Interviewer: What surface of the target does this antibody cover?

Designer: The target is a bacterial DUF1330 domain-containing protein. The antibody Fv covers a helical stretch where hydrophobic side chains lie among charged ones, along with neighbouring loop and strand residues.

Interviewer: The target sequence is: MAKGYWIANNNIFDMDGLLRYRDANREVMTKYGAVFLVMHGQQRIQEGSSRAKQIVVEFPSYRDAVDYHDSIEYQNAAKMRRAISEGALVIVEGYDGPQGMHL

The starting Fv is: VH: QVQLQQSGPRLVRPSQTLSLTCAISGDSVSREFIPWSWIRQSPSRGLEWLGRTLLFGDWNNDYAVSVKSRITVNPDTSRNQFTLQLNSVTPEDTALYYCARLPASGRSQPDQKKDYWGQGTLVTVSS VL: QSALTQPASVSGSPGQSITISCTGTSSDVGNLRGVNWYQQHPDKAPKVLLYEDSKRASGVSSRFSGSKSGNTASLTISGLQAEDQADYHCSSYVRNNQYVFGGGTKLTVL

The predicted pose of the binder on its target:
Amino acid sequence: MAKGYWIANNNIFDMDGLLRYRDANREVMTKYGAVFLVMHGQQRIQEGSSRAKQIVVEFPSYRDAVDYHDSIEYQNAAKMRRAISEGALVIVEGYDGPQGMHL
Amino acid sequence: QVQLQQSGPRLVRPSQTLSLTCAISGDSVSREFIPWSWIRQSPSRGLEWLGRTLLFGDWNNDYAVSVKSRITVNPDTSRNQFTLQLNSVTPEDTALYYCARLPASGRSQPDQKKDYWGQGTLVTVSS
Amino acid sequence: QSALTQPASVSGSPGQSITISCTGTSSDVGNLRGVNWYQQHPDKAPKVLLYEDSKRASGVSSRFSGSKSGNTASLTISGLQAEDQADYHCSSYVRNNQYVFGGGTKLTVL
Repeated sequence: MAKGYWIANNNIFDMDGLLRYRDANREVMTKYGAVFLVMHGQQRIQEGSSRAKQIVVEFPSYRDAVDYHDSIEYQNAAKMRRAISEGALVIVEGYDGPQGMHL
Repeated sequence: QVQLQQSGPRLVRPSQTLSLTCAISGDSVSREFIPWSWIRQSPSRGLEWLGRTLLFGDWNNDYAVSVKSRITVNPDTSRNQFTLQLNSVTPEDTALYYCARLPASGRSQPDQKKDYWGQGTLVTVSS
Repeated sequence: QSALTQPASVSGSPGQSITISCTGTSSDVGNLRGVNWYQQHPDKAPKVLLYEDSKRASGVSSRFSGSKSGNTASLTISGLQAEDQADYHCSSYVRNNQYVFGGGTKLTVL
């Protein structure tokens, strides 16, 4: 079964607010099987433009990723996030197809 | 326990760069979510936060608007310290300078809510 | 000028309670920001008393309490003692990753 992914990029204008958002979010994310793969790591923009912070979260399935997003618990936490940052969040299904070069 | 030891010059000429170092023992500058900060104090302005460095994924540096064009705060993980550089100083920059670990934000562990301050360095900017 | 306003001085007698105010805008004091309170004795570095509006730091007496209403935070010291004579500073995170201190309050114990 393909995994589900949150892919987000943000500009943070209140880092201390973000730390409070992270605390509020922790327990609920564990319930939905969420795993951070990328969390504000060092980045290098190679082509085009991007926001300053990247986040990738993996869920057991696309449905789990959507269900967490739509949960009352996450939506309450998201009010905090939207007050301290701006950005984009995309929920996508993972790719289970063959690995290889398709250039 | 945690101790912050400051070093650097006490007299700096106008237009030059003020550089101070804060060495950490009993903790790590690389401890995530900890705001390693510089604060100064003068009779005319009281306590004035200058800036901080904070590790969250990567290093995040934030600076007071009043000095943002002239300040840099850098962590040094190999020496377990962090530094202040304040460029183009004037006599208005004369103050008692502190480094500090300020209370962390969020619901972190109780020890992250303790503050620690360096001994202070009185810096005079004059000819 | 500080974005956080404190009275320049307050005084009280041993055993009394006193309150020090810290007033700013809602972005400076209220909503998503935590107010810290620091005590500073002469020739010493500041030391945190309260964080996140009202939480006492480790080892701080229950005589120190904090509250926040609207755009004003308050530090209350009950059972005033001679060693409480010091400067008291409030602070808060504000928009755009700024941290600001109030102007400070000198407490005199008479």

How should we read the results?

Designer: All structures and effects on binding here are computed predictions, not measurements. Numbering runs sequentially along each chain. Antibody residues are marked VH or VL, and unmarked residues are the target's.

Interviewer: What does VH N60L do in CDR-H2?

Designer: Predicted binding is greatly reduced, so the starting design stays. VH Asn60 rests against Met15 and hydrogen-bonds to Lys53. Leucine is similar in size but cannot make that bond, which may be the problem. The variant has no reliable modelled placement, so its own contacts are unknown.

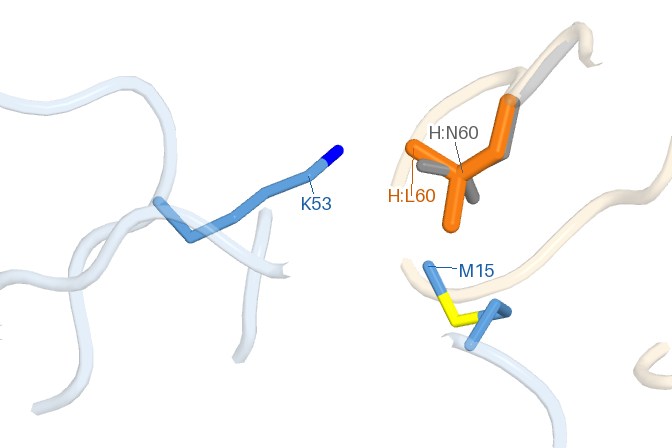
VH N60L is overlaid on the earlier design's pose, with the old side chain gray, the new one orange, and target Met15 and Lys53 blue. Here and below, any dashes link polar atoms that lie close in one sampled model; the text follows the consensus of the predictions, so the two can differ.

Interviewer: And VH R107V, in CDR-H3?

Designer: The modelled interaction gets stronger, making this the best design so far. VH Arg107 lies against Asp23 and forms a backbone hydrogen bond with it, whereas valine only grazes it. These contacts don't explain the gain, though removing a positive charge near an arginine-rich helix might help.

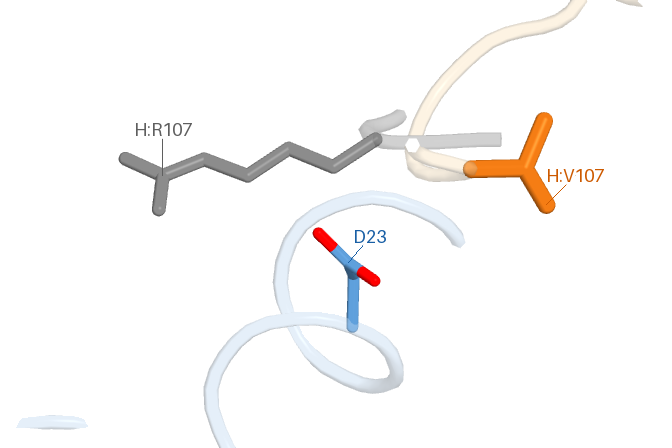
VH R107V is shown beside target Asp23.

Interviewer: With that valine carried forward, what about VH N60M+S105D?

Designer: The pair is predicted to be very damaging and is dropped. VH Asn60 loses the amide that bonds to Lys53, while VH Ser105, which hydrogen-bonds to Asp16 and touches Leu19, becomes an acid. Repulsion from Asp16 is plausible, but no dependable complex emerges, and either change could be responsible.

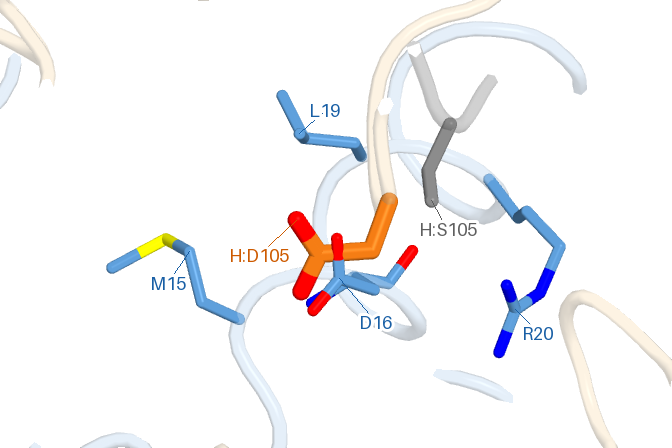
VH S105D is overlaid on the earlier pose near target Met15, Asp16, Leu19 and Arg20.

Interviewer: How does VH D58F+G106Q fare?

Designer: It is expected to be a far weaker binder, so neither change stays. VH Asp58 makes a backbone-to-backbone hydrogen bond with His40 and sits against Gly41 and Gln42. VH Gly106 skims Leu19, Arg20 and Asp23. Larger side chains might crowd either close approach, although the variant's position on the target is too uncertain to tell.

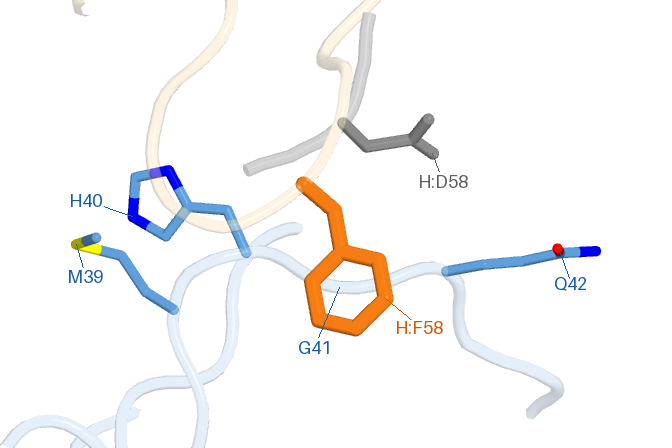
VH D58F is shown with target Met39, His40, Gly41 and Gln42.

Interviewer: What happens with VH F56V+N60K, both in CDR-H2?

Designer: The modelled interaction gets much weaker, and the pair is discarded. The VH Phe56 ring nestles among Met15, Leu18, Leu19, Arg22, Met39 and His40, a patch valine would probably underfill. Lysine at VH 60 would also replace a hydrogen-bond partner of Lys53 with a like charge. Both explanations are inferences, since no convincing bound arrangement appears.

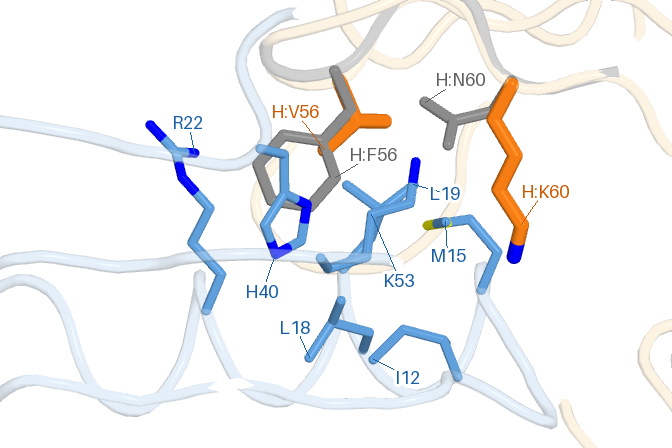
VH F56V+N60K is overlaid on the earlier pose among target Ile12, Met15, Leu18, Leu19, Arg22, His40 and Lys53.

Interviewer: On the other chain, what about VL R33N+N97Y?

Designer: Predicted binding is sharply reduced, and both changes are left behind. VL Arg33 in CDR-L1 forms a salt bridge with Asp14, and VL Asn97 in CDR-L3 hydrogen-bonds to the backbone of Ile12, Phe13 and Met15. One change removes a charge and the other swaps a compact amide for a large ring. Either could explain why the antibody is no longer placed reliably.

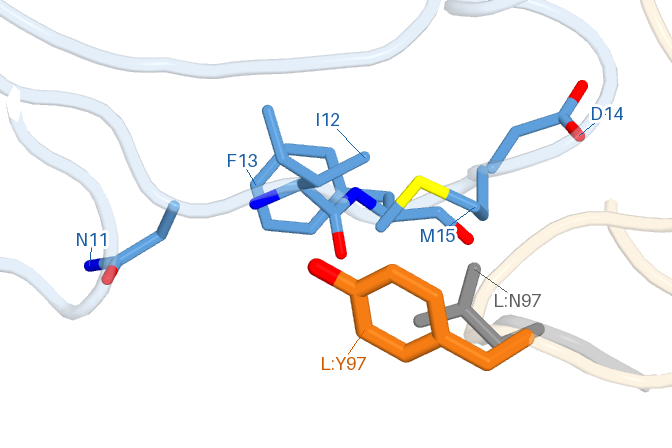
VL N97Y is overlaid on the earlier pose beside target Asn11 through Met15.

Interviewer: What does VH A104V do in CDR-H3?

Designer: It is predicted to be advantageous and joins VH R107V in the best design so far. The alanine has no consistent target contact, while valine just reaches Leu19. Elsewhere, VH Phe33 now meets Met39, VH Leu54 meets Met15, and VH Ser108 gains a backbone hydrogen bond to Asp23, although VH Ser105 lets go of Asp16 and Leu19. The benefit may come from the loops settling differently around the added bulk.

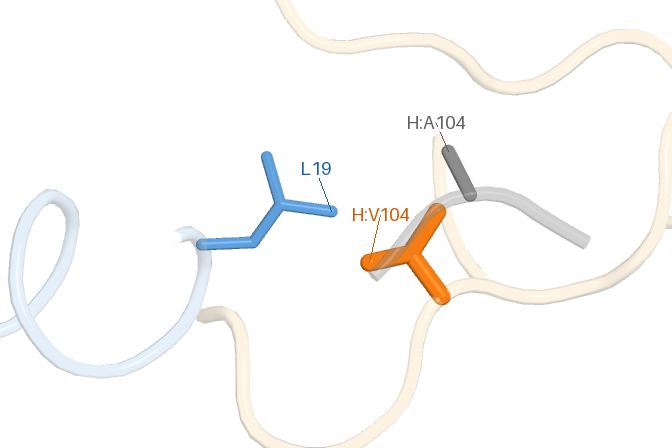
VH A104V is shown next to target Leu19.

Interviewer: And VH G57Y, in CDR-H2?

Designer: That design is expected to be a much weaker binder, so glycine stays. VH Gly57 lightly brushes Met39, His40 and Gly41, and the tyrosine variant finds no well-defined position. There may be no room for a ring, or the loop may need backbone angles that glycine adopts most easily.

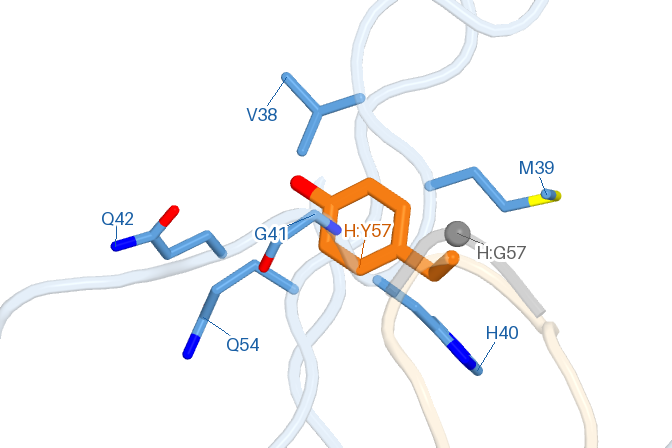
VH G57Y is overlaid on the earlier pose near target Val38 through Gln42 and Gln54.

Interviewer: What comes of VH V107T + VL Y99A?

Designer: The modelled interaction gets far weaker, and neither is kept. In the best design so far, VH Val107 leans on Asp23, while VL Tyr99 in CDR-L3 touches Asp16 and hydrogen-bonds to it. Threonine keeps valine's shape but adds polarity, and alanine removes the whole phenol group. The new contacts are unresolved, and the effects cannot be separated.

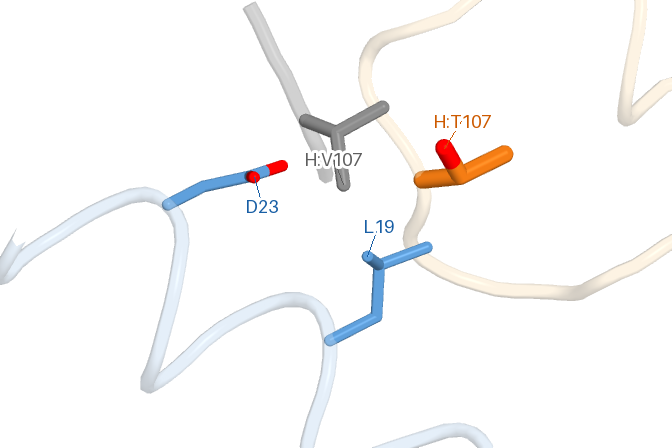
VH V107T is shown with target Leu19 and Asp23.

Interviewer: How about VL N97R?

Designer: It is predicted to be severely damaging, so asparagine remains. VL Asn97 here hydrogen-bonds to the backbone of Phe13 and Met15 and rests against Met15. Arginine gives no trustworthy complex. A short amide probably fits this stretch of backbone better than a large side chain, which would also agree with the design containing VL N97Y.

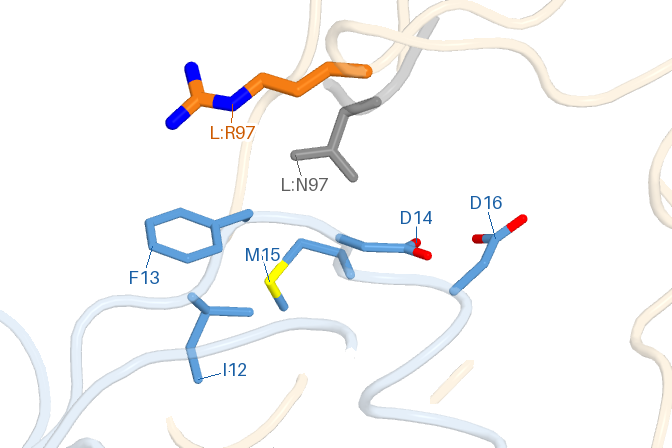
VL N97R is overlaid on the earlier pose beside target Ile12 through Asp16.

Interviewer: And VL Y99H?

Designer: Predicted binding is essentially unchanged, and the change is not adopted. Histidine gives up tyrosine's contact and hydrogen bond with Asp16 without finding a lasting partner. VL Tyr93 also loses its hold on Asp14, while VH Val104 settles against Leu19. The lost bonds may be dispensable, or the new hydrophobic contact may offset them.

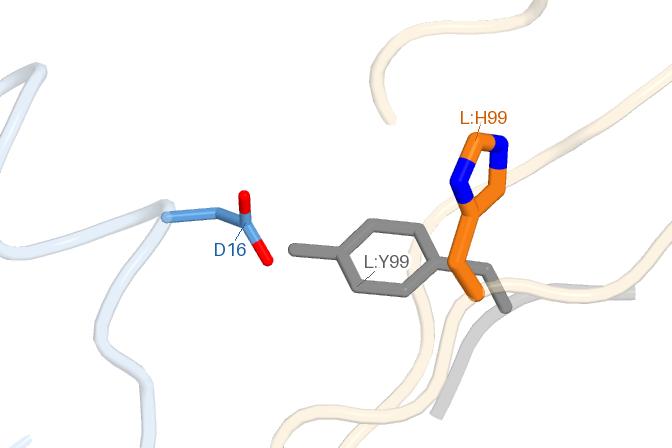
VL Y99H is shown near target Asp16.

Interviewer: What about VL G34Y+Y93D, spanning CDR-L1 and CDR-L3?

Designer: Predicted binding is improved, and both changes enter the best design so far. VL Gly34 has no regular partner, but tyrosine there lies against Arg20. At VL 93, tyrosine's contact and hydrogen bond with Asp14 give way to a salt bridge from aspartate to Arg20, at the price of sitting against the like-charged Asp16.

VH Ser105 also gains a backbone hydrogen bond to Arg20, VH Leu54 and VH Val104 close on Leu19, and VL Tyr99 loses Asp16. An aromatic ring and an acid both suit arginine, so engaging Arg20 is a plausible reason, but neither change can take the credit alone.

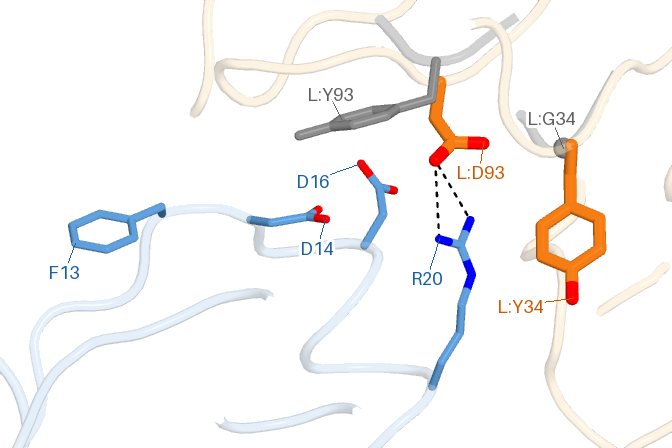
VL G34Y+Y93D is shown with target Phe13, Asp14, Asp16 and Arg20.

Interviewer: What does VH G57Q + VL R33A do?

Designer: It is expected to give a far weaker binder and is set aside. VL Arg33 now forms salt bridges with Asp14 and Asp16, despite the nearby positive charge of Arg20, and alanine cannot replace them. Glutamine adds bulk where VH Gly57 skirts Met39, His40 and Gly41, recalling VH G57Y. Either could matter, and the modelled complex is too uncertain to say more.

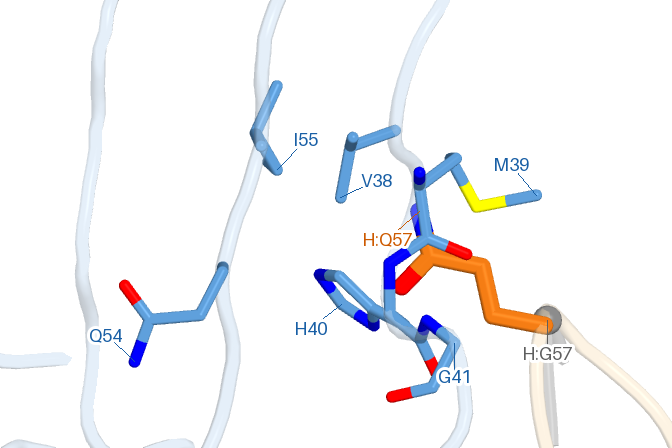
VH G57Q is overlaid on the earlier pose near target Val38 through Gly41, Gln54 and Ile55.

Interviewer: And VH S105L, in CDR-H3?

Designer: It is predicted to be tolerated, with no clear gain, so serine stays. Both residues make the backbone hydrogen bond to Arg20, which suggests that the serine side chain contributes little at this stage. Packing between VH Val104 and Leu19, and between VL Asp93 and Asp16, is lost without evident cost.

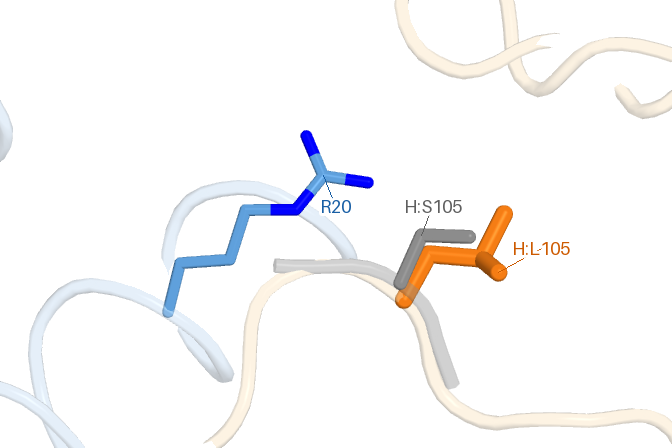
VH S105L is shown beside target Arg20.

Interviewer: How does VH F33W+D58I turn out?

Designer: Predicted binding is heavily reduced, and the pair is not retained. VH Phe33 in CDR-H1 fits against Leu19, Arg22 and Met39, where tryptophan may be too large. Isoleucine, branched close to the backbone, might disturb how VH Asp58 pairs with His40 and lies along Gly41 and Gln42. With no credible placement and neither change tested alone, the cause stays open.

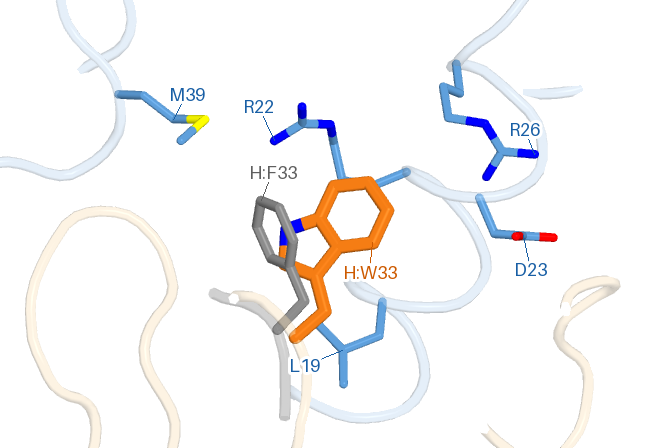
VH F33W is shown among target Leu19, Arg22, Asp23, Arg26 and Met39.

Interviewer: What about VH F56I?

Designer: The modelled interaction gets weaker, so phenylalanine stays. Isoleucine still touches Leu18, Leu19, Met39 and His40, but loses the ring's contacts with Met15 and Arg22. A smaller hydrophobic side chain apparently cannot span the patch, which is also consistent with the design containing VH F56V.

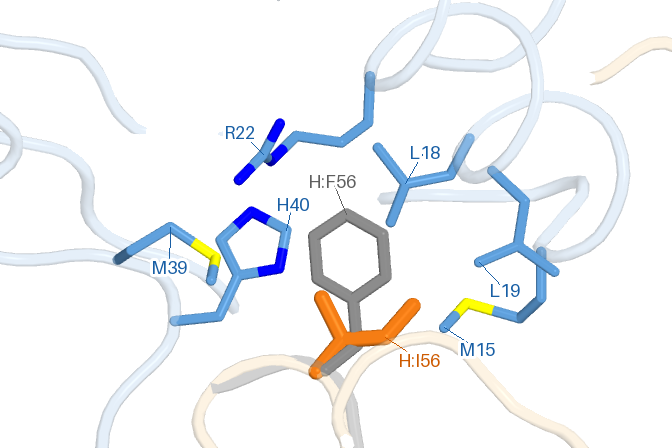
VH F56I is shown among target Met15, Leu18, Leu19, Arg22, Met39 and His40.

Interviewer: Which design is best overall?

Designer: The one carrying VH A104V+R107V and VL G34Y+Y93D. It is expected to be a much stronger binder than the start, and its interface is modelled with confidence.

Its sequence is: VH: QVQLQQSGPRLVRPSQTLSLTCAISGDSVSREFIPWSWIRQSPSRGLEWLGRTLLFGDWNNDYAVSVKSRITVNPDTSRNQFTLQLNSVTPEDTALYYCARLPVSGVSQPDQKKDYWGQGTLVTVSS VL: QSALTQPASVSGSPGQSITISCTGTSSDVGNLRYVNWYQQHPDKAPKVLLYEDSKRASGVSSRFSGSKSGNTASLTISGLQAEDQADYHCSSDVRNNQYVFGGGTKLTVL

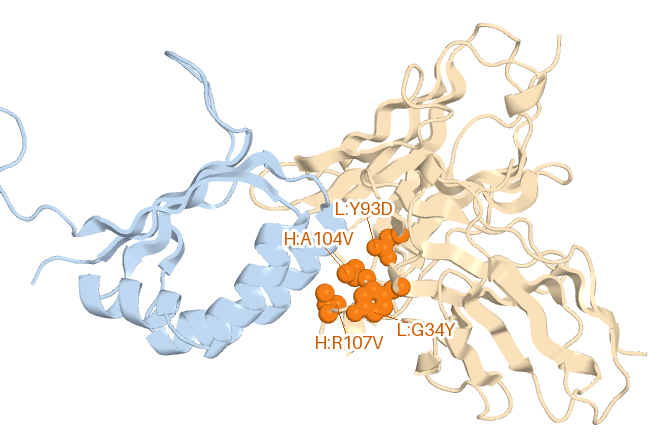
The whole final complex is shown with the target pale blue, the binder pale orange, and side chains that differ from the start as orange spheres.

Interviewer: What does this target want from a binder?

Designer: The predictions favor hydrophobic cover over Met15, Leu18, Leu19 and Met39, centred on an aromatic ring at VH 56 and supported by VH Phe33, VH Leu54 and VH Val104. Around it, they favor short amides at VH 60, for Lys53, and at VL 97, for the backbone near Met15. Along the His40 loop, glycine appears to suit VH 57, beside the backbone hydrogen bond from VH Asp58.

On the charged surface, the favored design places VL Arg33 against Asp14 and Asp16, and VL Tyr34 with VL Asp93 against Arg20, though that evidence comes from paired changes. Valine is preferred to arginine at VH 107, while neighbouring VH Ser108 hydrogen-bonds to Asp23 and Arg26. There is some freedom for leucine at VH 105 and histidine at VL 99. The predictions argue against shrinking VH Phe56, adding bulk at VH Gly57, or trading VH Asn60 or VL Asn97 for hydrophobic or long, positively charged side chains.